Client: The target is transcription antitermination factor NusG from Flavobacteriaceae.

Target sequence: MDCKYSGWHVLYVKSRHEKKVLDALTRLSLEAFLPLVKTKKKWSDRIKIVQLPLIPSYIFVNLKSPQDFHKALSANGACAYIRFGSSYAKVPEREINKIKLLVGSEDVMNLEVDDRVPRVGEFRKIEFGSLSGLRCEVLKVNNINKIVVRIEQLKQNITAILPSYYFEKEPVSA

Starting minibinder: QDDDDEEQEEFINLMFFFMMILIKLYKIIERLEDKGMDEEDIKFWERIFKKFRKLIQEFMKMFQFDPGEEEEEEEQ

A model of the two together, with the target as the first chain:
């Protein structure tokens, strides 16, 4: 049983070595995630786009065994895992996926939709109205007041137009 | 033991809450740059972003194992 060491961990790495450590972890066949954001740098009369760590010195690694745990620390620049007392900090994969989606989305100009307006392809539970308690798939988002959904529990492909506040805040699994 | 589990959950929740705020600050800066807004306004938000990011880094350091003497190297 490898439950103690399995899952997403937070690896502290040497400053400005994040990409090097990420590369090393990948070469060790370890799944790792380094949140990056694009930053525009001004150079005289040009704009240069570079990718920098969202938070320097931290990489998420998904471990499957005690061997993986020790392998990640062998990467040049890897320093330590984040701990709480005797326990290592573990991150639910759902939270990792949320951050991956957010840093990769080019439509973050719709920031008001991150907790009020569901996105196309999400599965949500309806919180209000006669359809309350039913699961749905978001098909189209016209605006905050007109969200087109497909209702899963009705055996027909019945669509509804609902305002964004009808949905529970968190997506549900398909 | 139960205290450690509860503290871990609080740490993770707070870490992601801070990361969400940091991403929102980043997107404000990106939006202002794309619209060609005044450079002083952009610098103001960049300063806020950097200070908040540093605060998050300090927060996360509170929960590392204790190396005891991790004085950072000076850059030449």
């Amino acid at each position: 049983m490898d439950c103690k060491y399995s899952g997403w961990h937070v690896l502290y790495v040497k400053s400005r070595h994040e990409k090097k450590v990420l590369d090393a972890l990948t070469r060790l066949s370890l799944e790792a995630f380094l949140p990056l954001v694009k930053t525009k740098k001004k150079w005289s009369d040009r704009i240069k786009i570079v990718q920098l760590p969202l938070i320097p010195s931290y990489i998420f690694v998904n471990l499957k065994s005690p061997q993986d745990f020790h392998k990640a620390l062998s990467a040049n620049g890897a320093c330590a895992y984040i701990r709480f007392g005797s326990s290592y900090a573990k991150v639910p994969e759902r939270e990792i996926n949320k951050i991956k989606l957010l840093v990769g989305s080019e439509d973050v100009m719709n920031l008001e939709v991150d907790d009020r307006v569901p996105r196309v392809g999400e599965f949500r539970k309806i919180e209000f109205g006669s359809l309350s308690g039913l699961r749905c798939e978001v098909l189209k988002v016209n605006n905050i007041n007109k969200i087109v959904v497909r209702i899963e529990q009705l055996k027909q492909n019945i669509t509804a137009i609902l305002p964004s506040y009808y949905f529970e805040k968190e997506p549900v699994s398909a | 033991q139960d205290d450690d589990d509860e503290e871990q959950e609080e740490f993770i929740n707070l870490m992601f809450f801070f990361m969400m705020i940091l991403i929102k600050l980043y997107k404000i800066i990106e939006r202002l740059e794309d619209k060609g807004m005044d450079e002083e306004d952009i610098k103001f938000w960049e300063r806020i972003f950097k200070k908040f990011r540093k605060l998050i880094q300090e927060f996360m350091k509170m929960f590392q194992f204790d190396p005891g003497e991790e004085e950072e190297e000076e850059e030449q």

Consultant: All the structures and binding effects here are computed, and none is measured.

Client: In the first trial, is Q8F with E33Y a predicted improvement on the starting design, our initial parent?

Consultant: No, a regression. In the binder's first helix, Q8 rests against target F84 and hydrogen-bonds to the Y88 backbone, while E33 grazes target K40. The variant has no reliable pose, so its contacts cannot show which replacement is responsible.

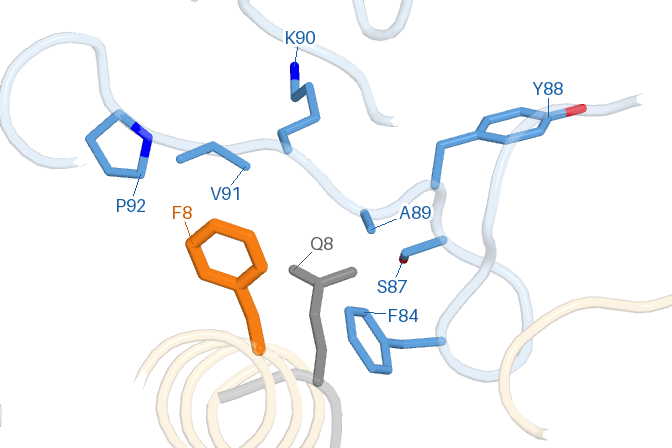
Q8F near target F84, S87 and Y88, with the old side chain gray, the new one orange and target residues blue. Throughout, dashed lines are the polar contacts of just the one model drawn; the text goes by what most predictions agree on, which may be fewer bonds.

Client: Do L22N and E39K weaken or strengthen predicted binding?

Consultant: They weaken it, leaving the pose uncertain. Binder L22 lies against target L54 and I55, a greasy patch that probably suits polar asparagine poorly. E39, in the second helix, has no lasting target contact, though its charge reversal could contribute.

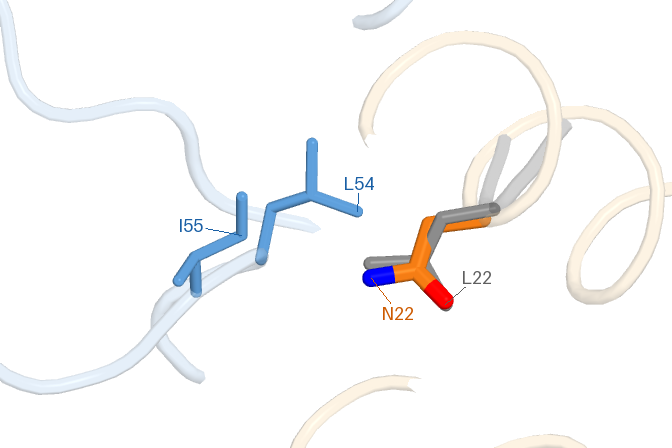
L22N laid onto the parent's pose, beside target L54 and I55.

Client: Is the Q8A and E30N variant expected to bind more tightly than the parent?

Consultant: Yes, much more tightly, and it becomes the parent. A8 gives up the hydrogen bond to target Y88 but still touches F84. The binder shifts, bringing its D4 against F84 and letting its D5 hydrogen-bond to target S87, while its F63 loses a backbone bond to target R83. Position 30 makes no steady contact before or after. Small alanine may let the helix settle closer, but neither replacement is tried alone.

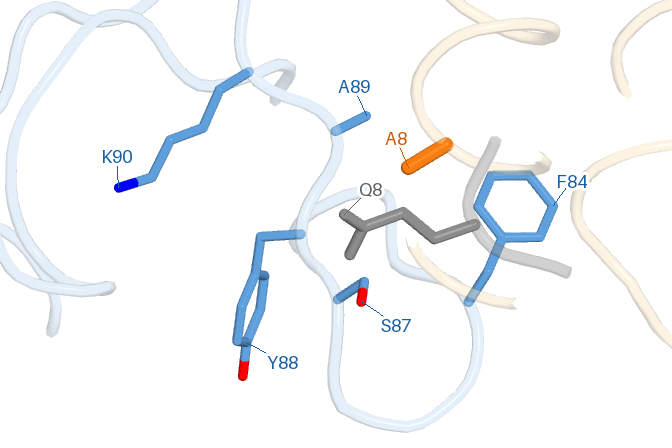
Q8A beside target F84, S87 and Y88.

Client: Does I12V with Y26N represent a predicted improvement?

Consultant: No, a regression. Binder V12 keeps isoleucine's contacts with target A89 and V91. N26 retains the V37 contact and the hydrogen bond to the target's K38 backbone, but no longer packs against K38. Losing the broad tyrosine ring may be the cost, although the whole pose also moves.

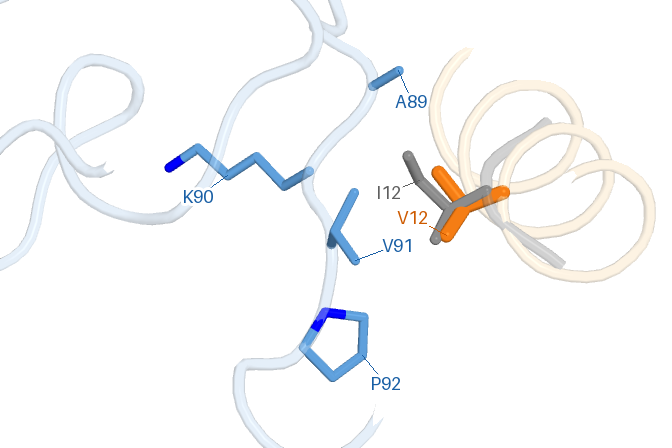
I12V near target A89 and V91, with the old binder laid onto the new pose.

Client: Are E7F and M15W predicted to weaken or strengthen binding?

Consultant: They weaken it greatly. Binder position 7 touches target F84 either way. M15 lies against target Y58 and F60, whereas tryptophan leaves Y58 for V10 and I55, and binder F11 loses Y58 and I82. I suspect the rigid double ring is too bulky where methionine can bend.

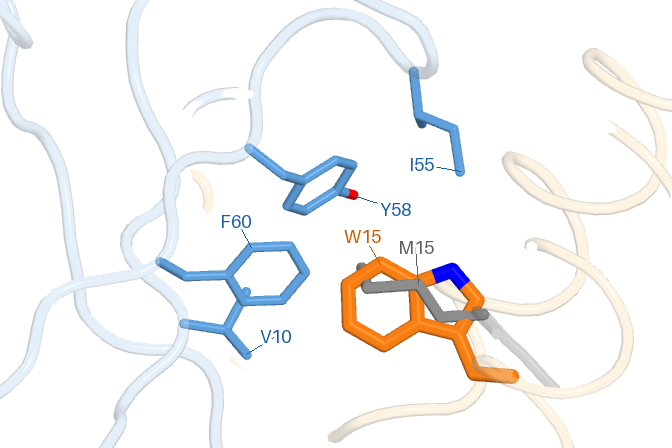
M15W among target V10, I55, Y58 and F60.

Client: With D4N and E33R, is predicted binding tighter than the parent's?

Consultant: No, it is far weaker. Binder N4 still touches target F84, but R33 puts a positive charge beside target K40, where repulsion is plausible. The binder moves, its D5 loses the backbone hydrogen bond to target S87, and its F11 and M15 leave target Y58.

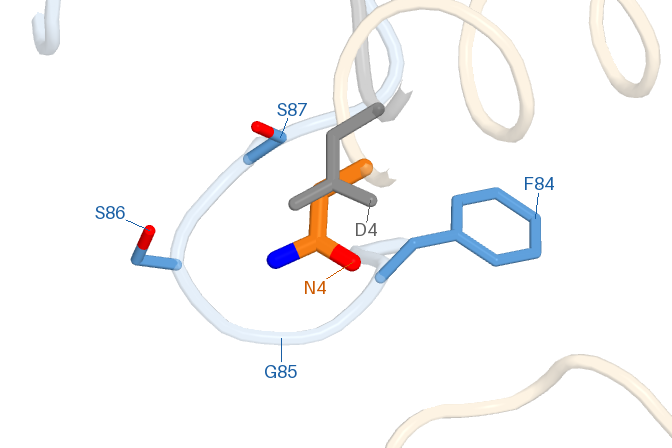
D4N beside target F84, G85, S86 and S87.

Client: Is R53F with Q64L an improvement in the predictions?

Consultant: No, a large regression. In the binder's second helix, R53 hydrogen-bonds to the backbone of target P53 and L54 and touches L52 and P56. Phenylalanine keeps only P56. Binder Q64 hydrogen-bonds to target Y58 and touches I82, while leucine meets Y12 instead. Neither new side chain can form those hydrogen bonds, which likely matters.

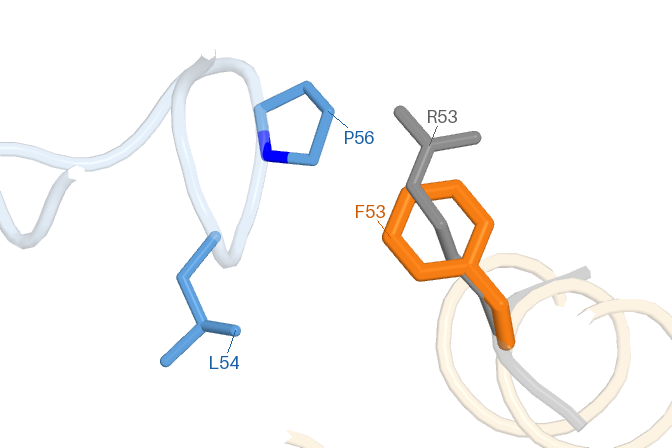
R53F near target L54 and P56, with the old binder laid onto the new pose.

Client: Do I23V and E33G weaken or strengthen modelled binding?

Consultant: They weaken it sharply, and no dependable pose emerges. In the parent, binder I23 sits against target L54, L102 and V103. Valine may underfill that hydrophobic site, and glycine may loosen the helix while removing the acid near target K40.

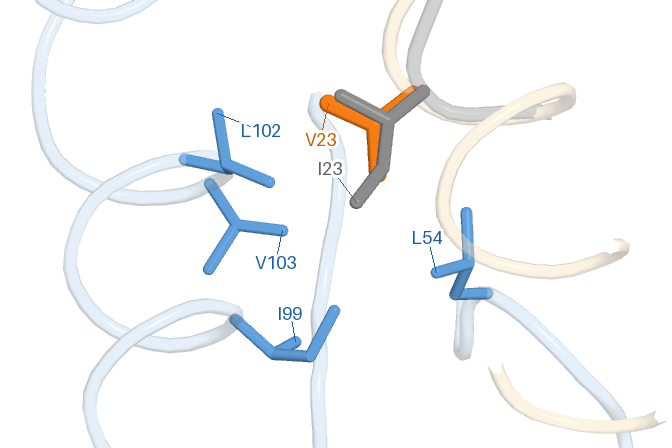
I23V laid onto the parent's pose, among target L54, I99, L102 and V103.

Client: Is the D4E and E74K variant predicted to bind more tightly?

Consultant: No, much more weakly. Binder E4 trades aspartate's contact with target F84 for hydrogen bonds to S86, while position 74, in the binder's tail, stays without a steady partner. The pose shifts, costing binder D5 its backbone bond to target S87 and binder F11 and M15 their Y58 contacts. New hydrogen bonds apparently need not repay disturbed packing.

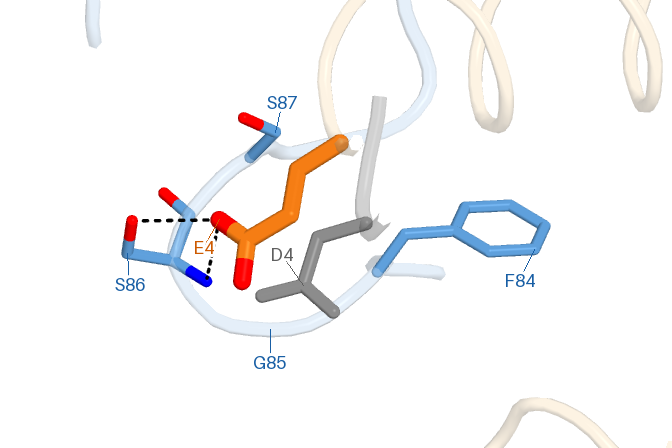
D4E beside target F84, S86 and S87.

Client: Does I12V with I56T improve predicted binding?

Consultant: Yes, and both replacements pass into the new parent. Binder V12 still touches target A89 and V91, and T56 still touches target I55, so these smaller branched side chains suffice. Binder A8 gains target S87, while binder M20 loses target Y165. These modest changes do not clearly explain the gain, but they suggest Y26N was the liability in the earlier I12V pairing.

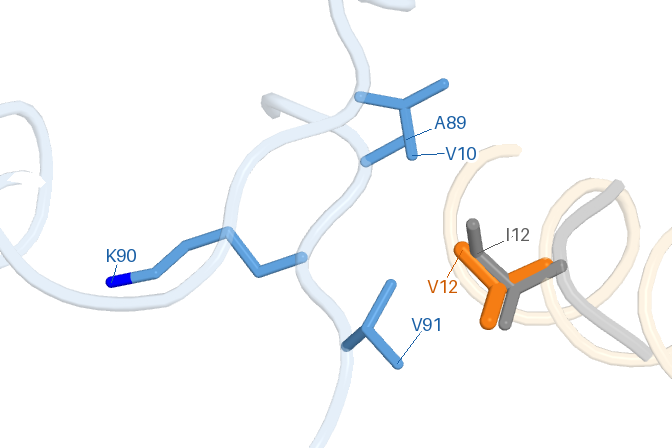
I12V near target V10, A89 and V91.

Client: Are Y26N and E46R expected to weaken or strengthen binding?

Consultant: They weaken it. Binder R46 gains a hydrogen bond to target T39, where glutamate had no steady contact. But N26 again stops packing against target K38, and binder F11 and M15 slip off target Y58. A second decline with Y26N supports a role for the ring.

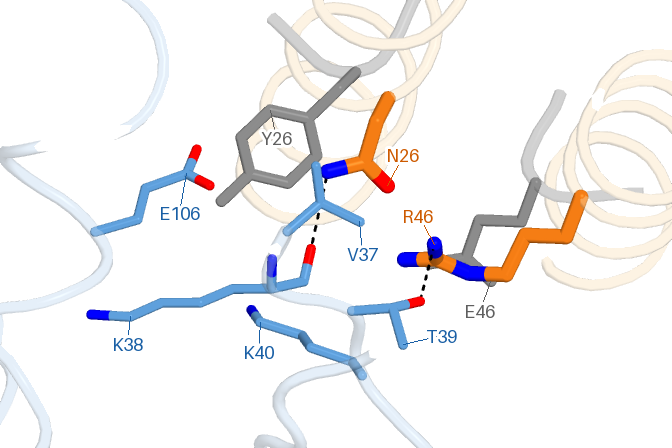
Y26N and E46R near target V37, K38, T39 and K40.

Client: Does the E7D and R31E variant bind more tightly in the predictions?

Consultant: No, binding is essentially unchanged, so the parent stays. The shorter D7 still reaches target F84, although binder A8 loses that contact. Binder position 31 has no consistent partner with either charge, which may explain its tolerance.

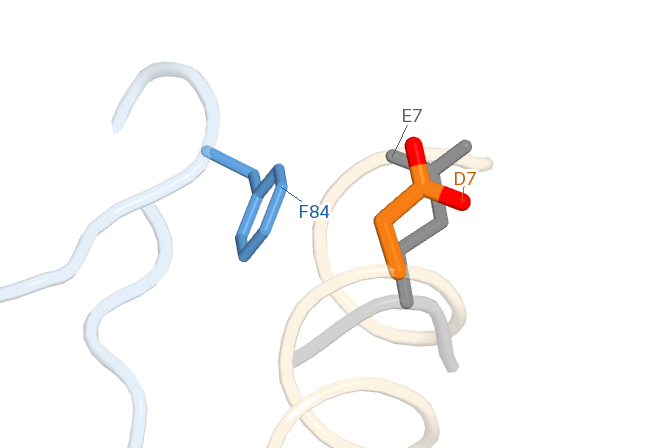
E7D beside target F84.

Client: Is W45F with D66G a predicted improvement?

Consultant: No, it is neither better nor worse, and is not kept. Binder position 45, in the second helix, and position 66, in the tail, have no sustained target contact before or after.

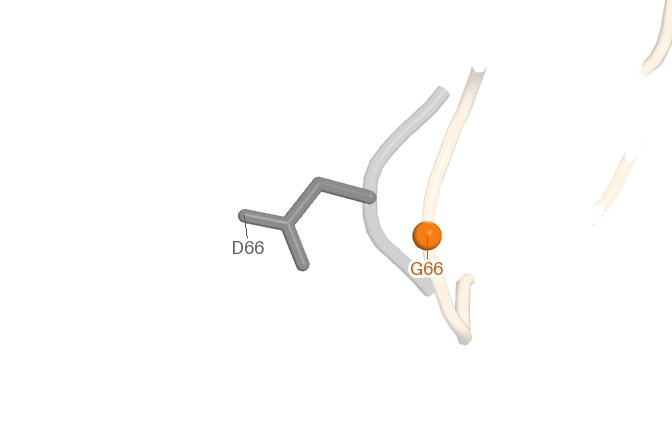
D66G, with no target residue close enough to be drawn.

Client: Do L22F and F49Y weaken or strengthen computed binding?

Consultant: They weaken it greatly. Binder F22 adds target I55 to leucine's L54 contact, while position 49 only brushes the target with either ring. The pose moves, binder R53 loses target L52 and its bond to the L54 backbone, and binder T56 leaves I55. The added bulk may displace the second helix.

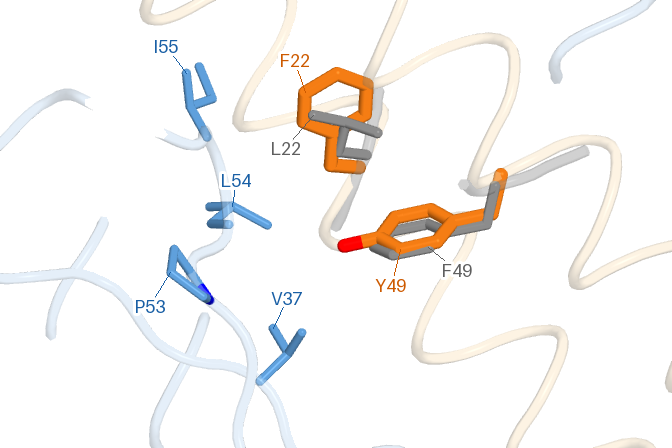
L22F and F49Y near target V37, P53, L54 and I55, with the old binder laid onto the new pose.

Client: With M15L and R53I, is tighter binding expected?

Consultant: No, weaker binding. Binder L15 keeps target F60 and gains I55, but loses V10 and Y58. Binder I53 holds only target P56, forfeiting arginine's backbone hydrogen bonds, and binder Q64 loses its bond to Y58. Both positions have featured in earlier declines, so either could be responsible.

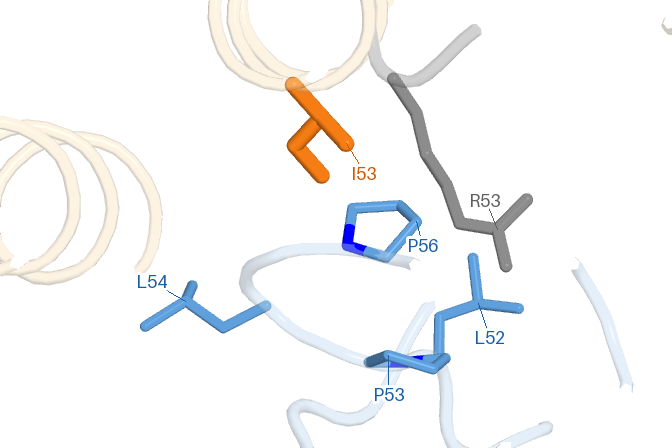
R53I beside target L52, P53, L54 and P56.

Client: Does A8L with Y26A represent a predicted improvement?

Consultant: No, a large regression. Binder L8 adds target R83, Y88 and A89 to alanine's F84 and S87 contacts, but binder F11 loses F84 and Y58, as though leucine wedges the helix away. Meanwhile binder A26 keeps only target V37, losing both the packing and the hydrogen bond at K38.

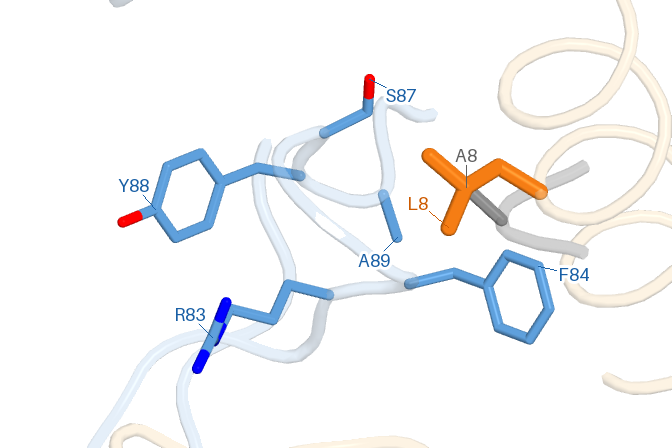
A8L among target R83, F84, S87, Y88 and A89.

Client: Are E9K and K27N predicted to weaken or strengthen binding?

Consultant: Neither; it holds steady and the parent remains. Binder position 9 has no regular target contact either way. Binder K27 hydrogen-bonds to the target's L102 backbone and touches V108 and M109. Asparagine loses all of this, so those contacts seem dispensable.

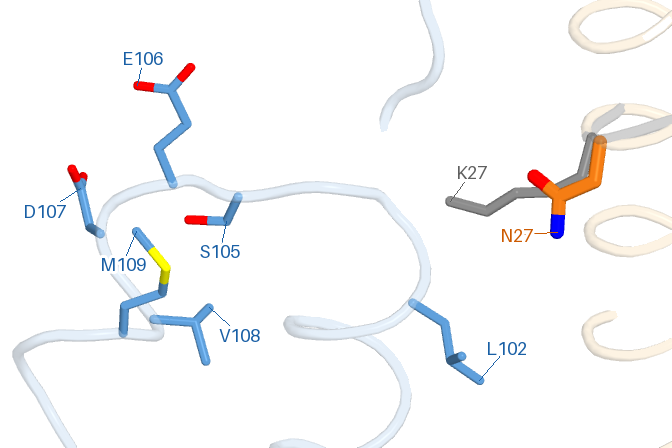
K27N near target L102, V108 and M109.

Client: Is the D5H and M19F variant modelled to bind more tightly than the parent?

Consultant: No, far more weakly. Binder H5 keeps the backbone hydrogen bond to target S87 but loses aspartate's side-chain bond. Binder F19 retains target L54, I55 and F60 but loses I99, and binder F11 and M15 leave Y58. A stiff ring may fit this hollow less well than methionine, though D5H could share the cost.

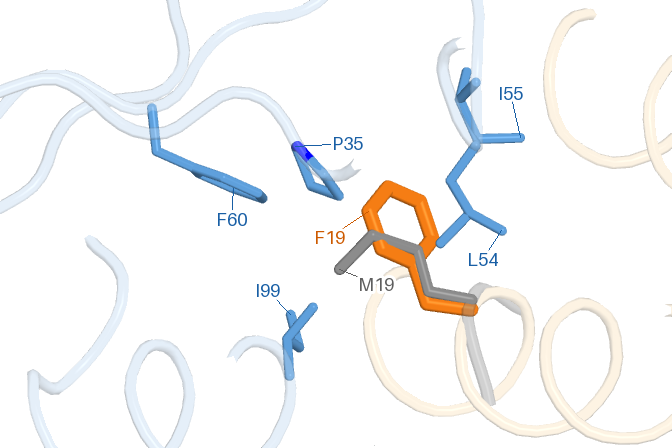
M19F among target L54, I55, F60 and I99, with the old binder laid onto the new pose.

Client: Which design is best overall?

Consultant: The one carrying Q8A, E30N, I12V and I56T. Its predicted binding is far better than the starting design's, with a confidently modelled interface.

Final sequence: QDDDDEEAEEFVNLMFFFMMILIKLYKIINRLEDKGMDEEDIKFWERIFKKFRKLTQEFMKMFQFDPGEEEEEEEQ

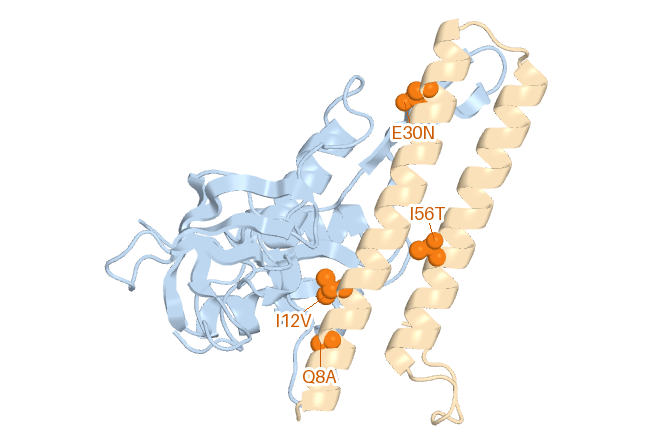
The final complex, with the target pale blue, the binder pale orange and side chains that differ from the start as orange spheres.

Client: What does this target want from a binder?

Consultant: The predictions favor a first helix with closely fitted hydrophobic side chains, though paired replacements make each preference an inference. Binder F11, V12, M15, F16, M19, M20, L22 and I23 cover the target surface that includes L54, I55, Y58, F60, V91, I99 and L102. Flexible methionines suit positions 15 and 19, leucine suits 22, and isoleucine suits 23.

At one end, the favored binder has small A8 and short acidic D4 and D5 against the target's F84 to S87 loop. At the other, it has aromatic Y26 against target K38 and acidic E33 forming a salt bridge with K40. In the second helix, R53 and Q64 supply hydrogen bonds to the target's backbone and Y58, and threonine suffices at 56.

The predictions argue against bulk at binder positions 8, 15, 19 and 22, a small residue at 26, a positive charge at 33 and hydrophobic replacements for R53. Above all, they favor preserving the fit, since many weaker variants gain a local contact while pulling binder F11 or M15 off target Y58.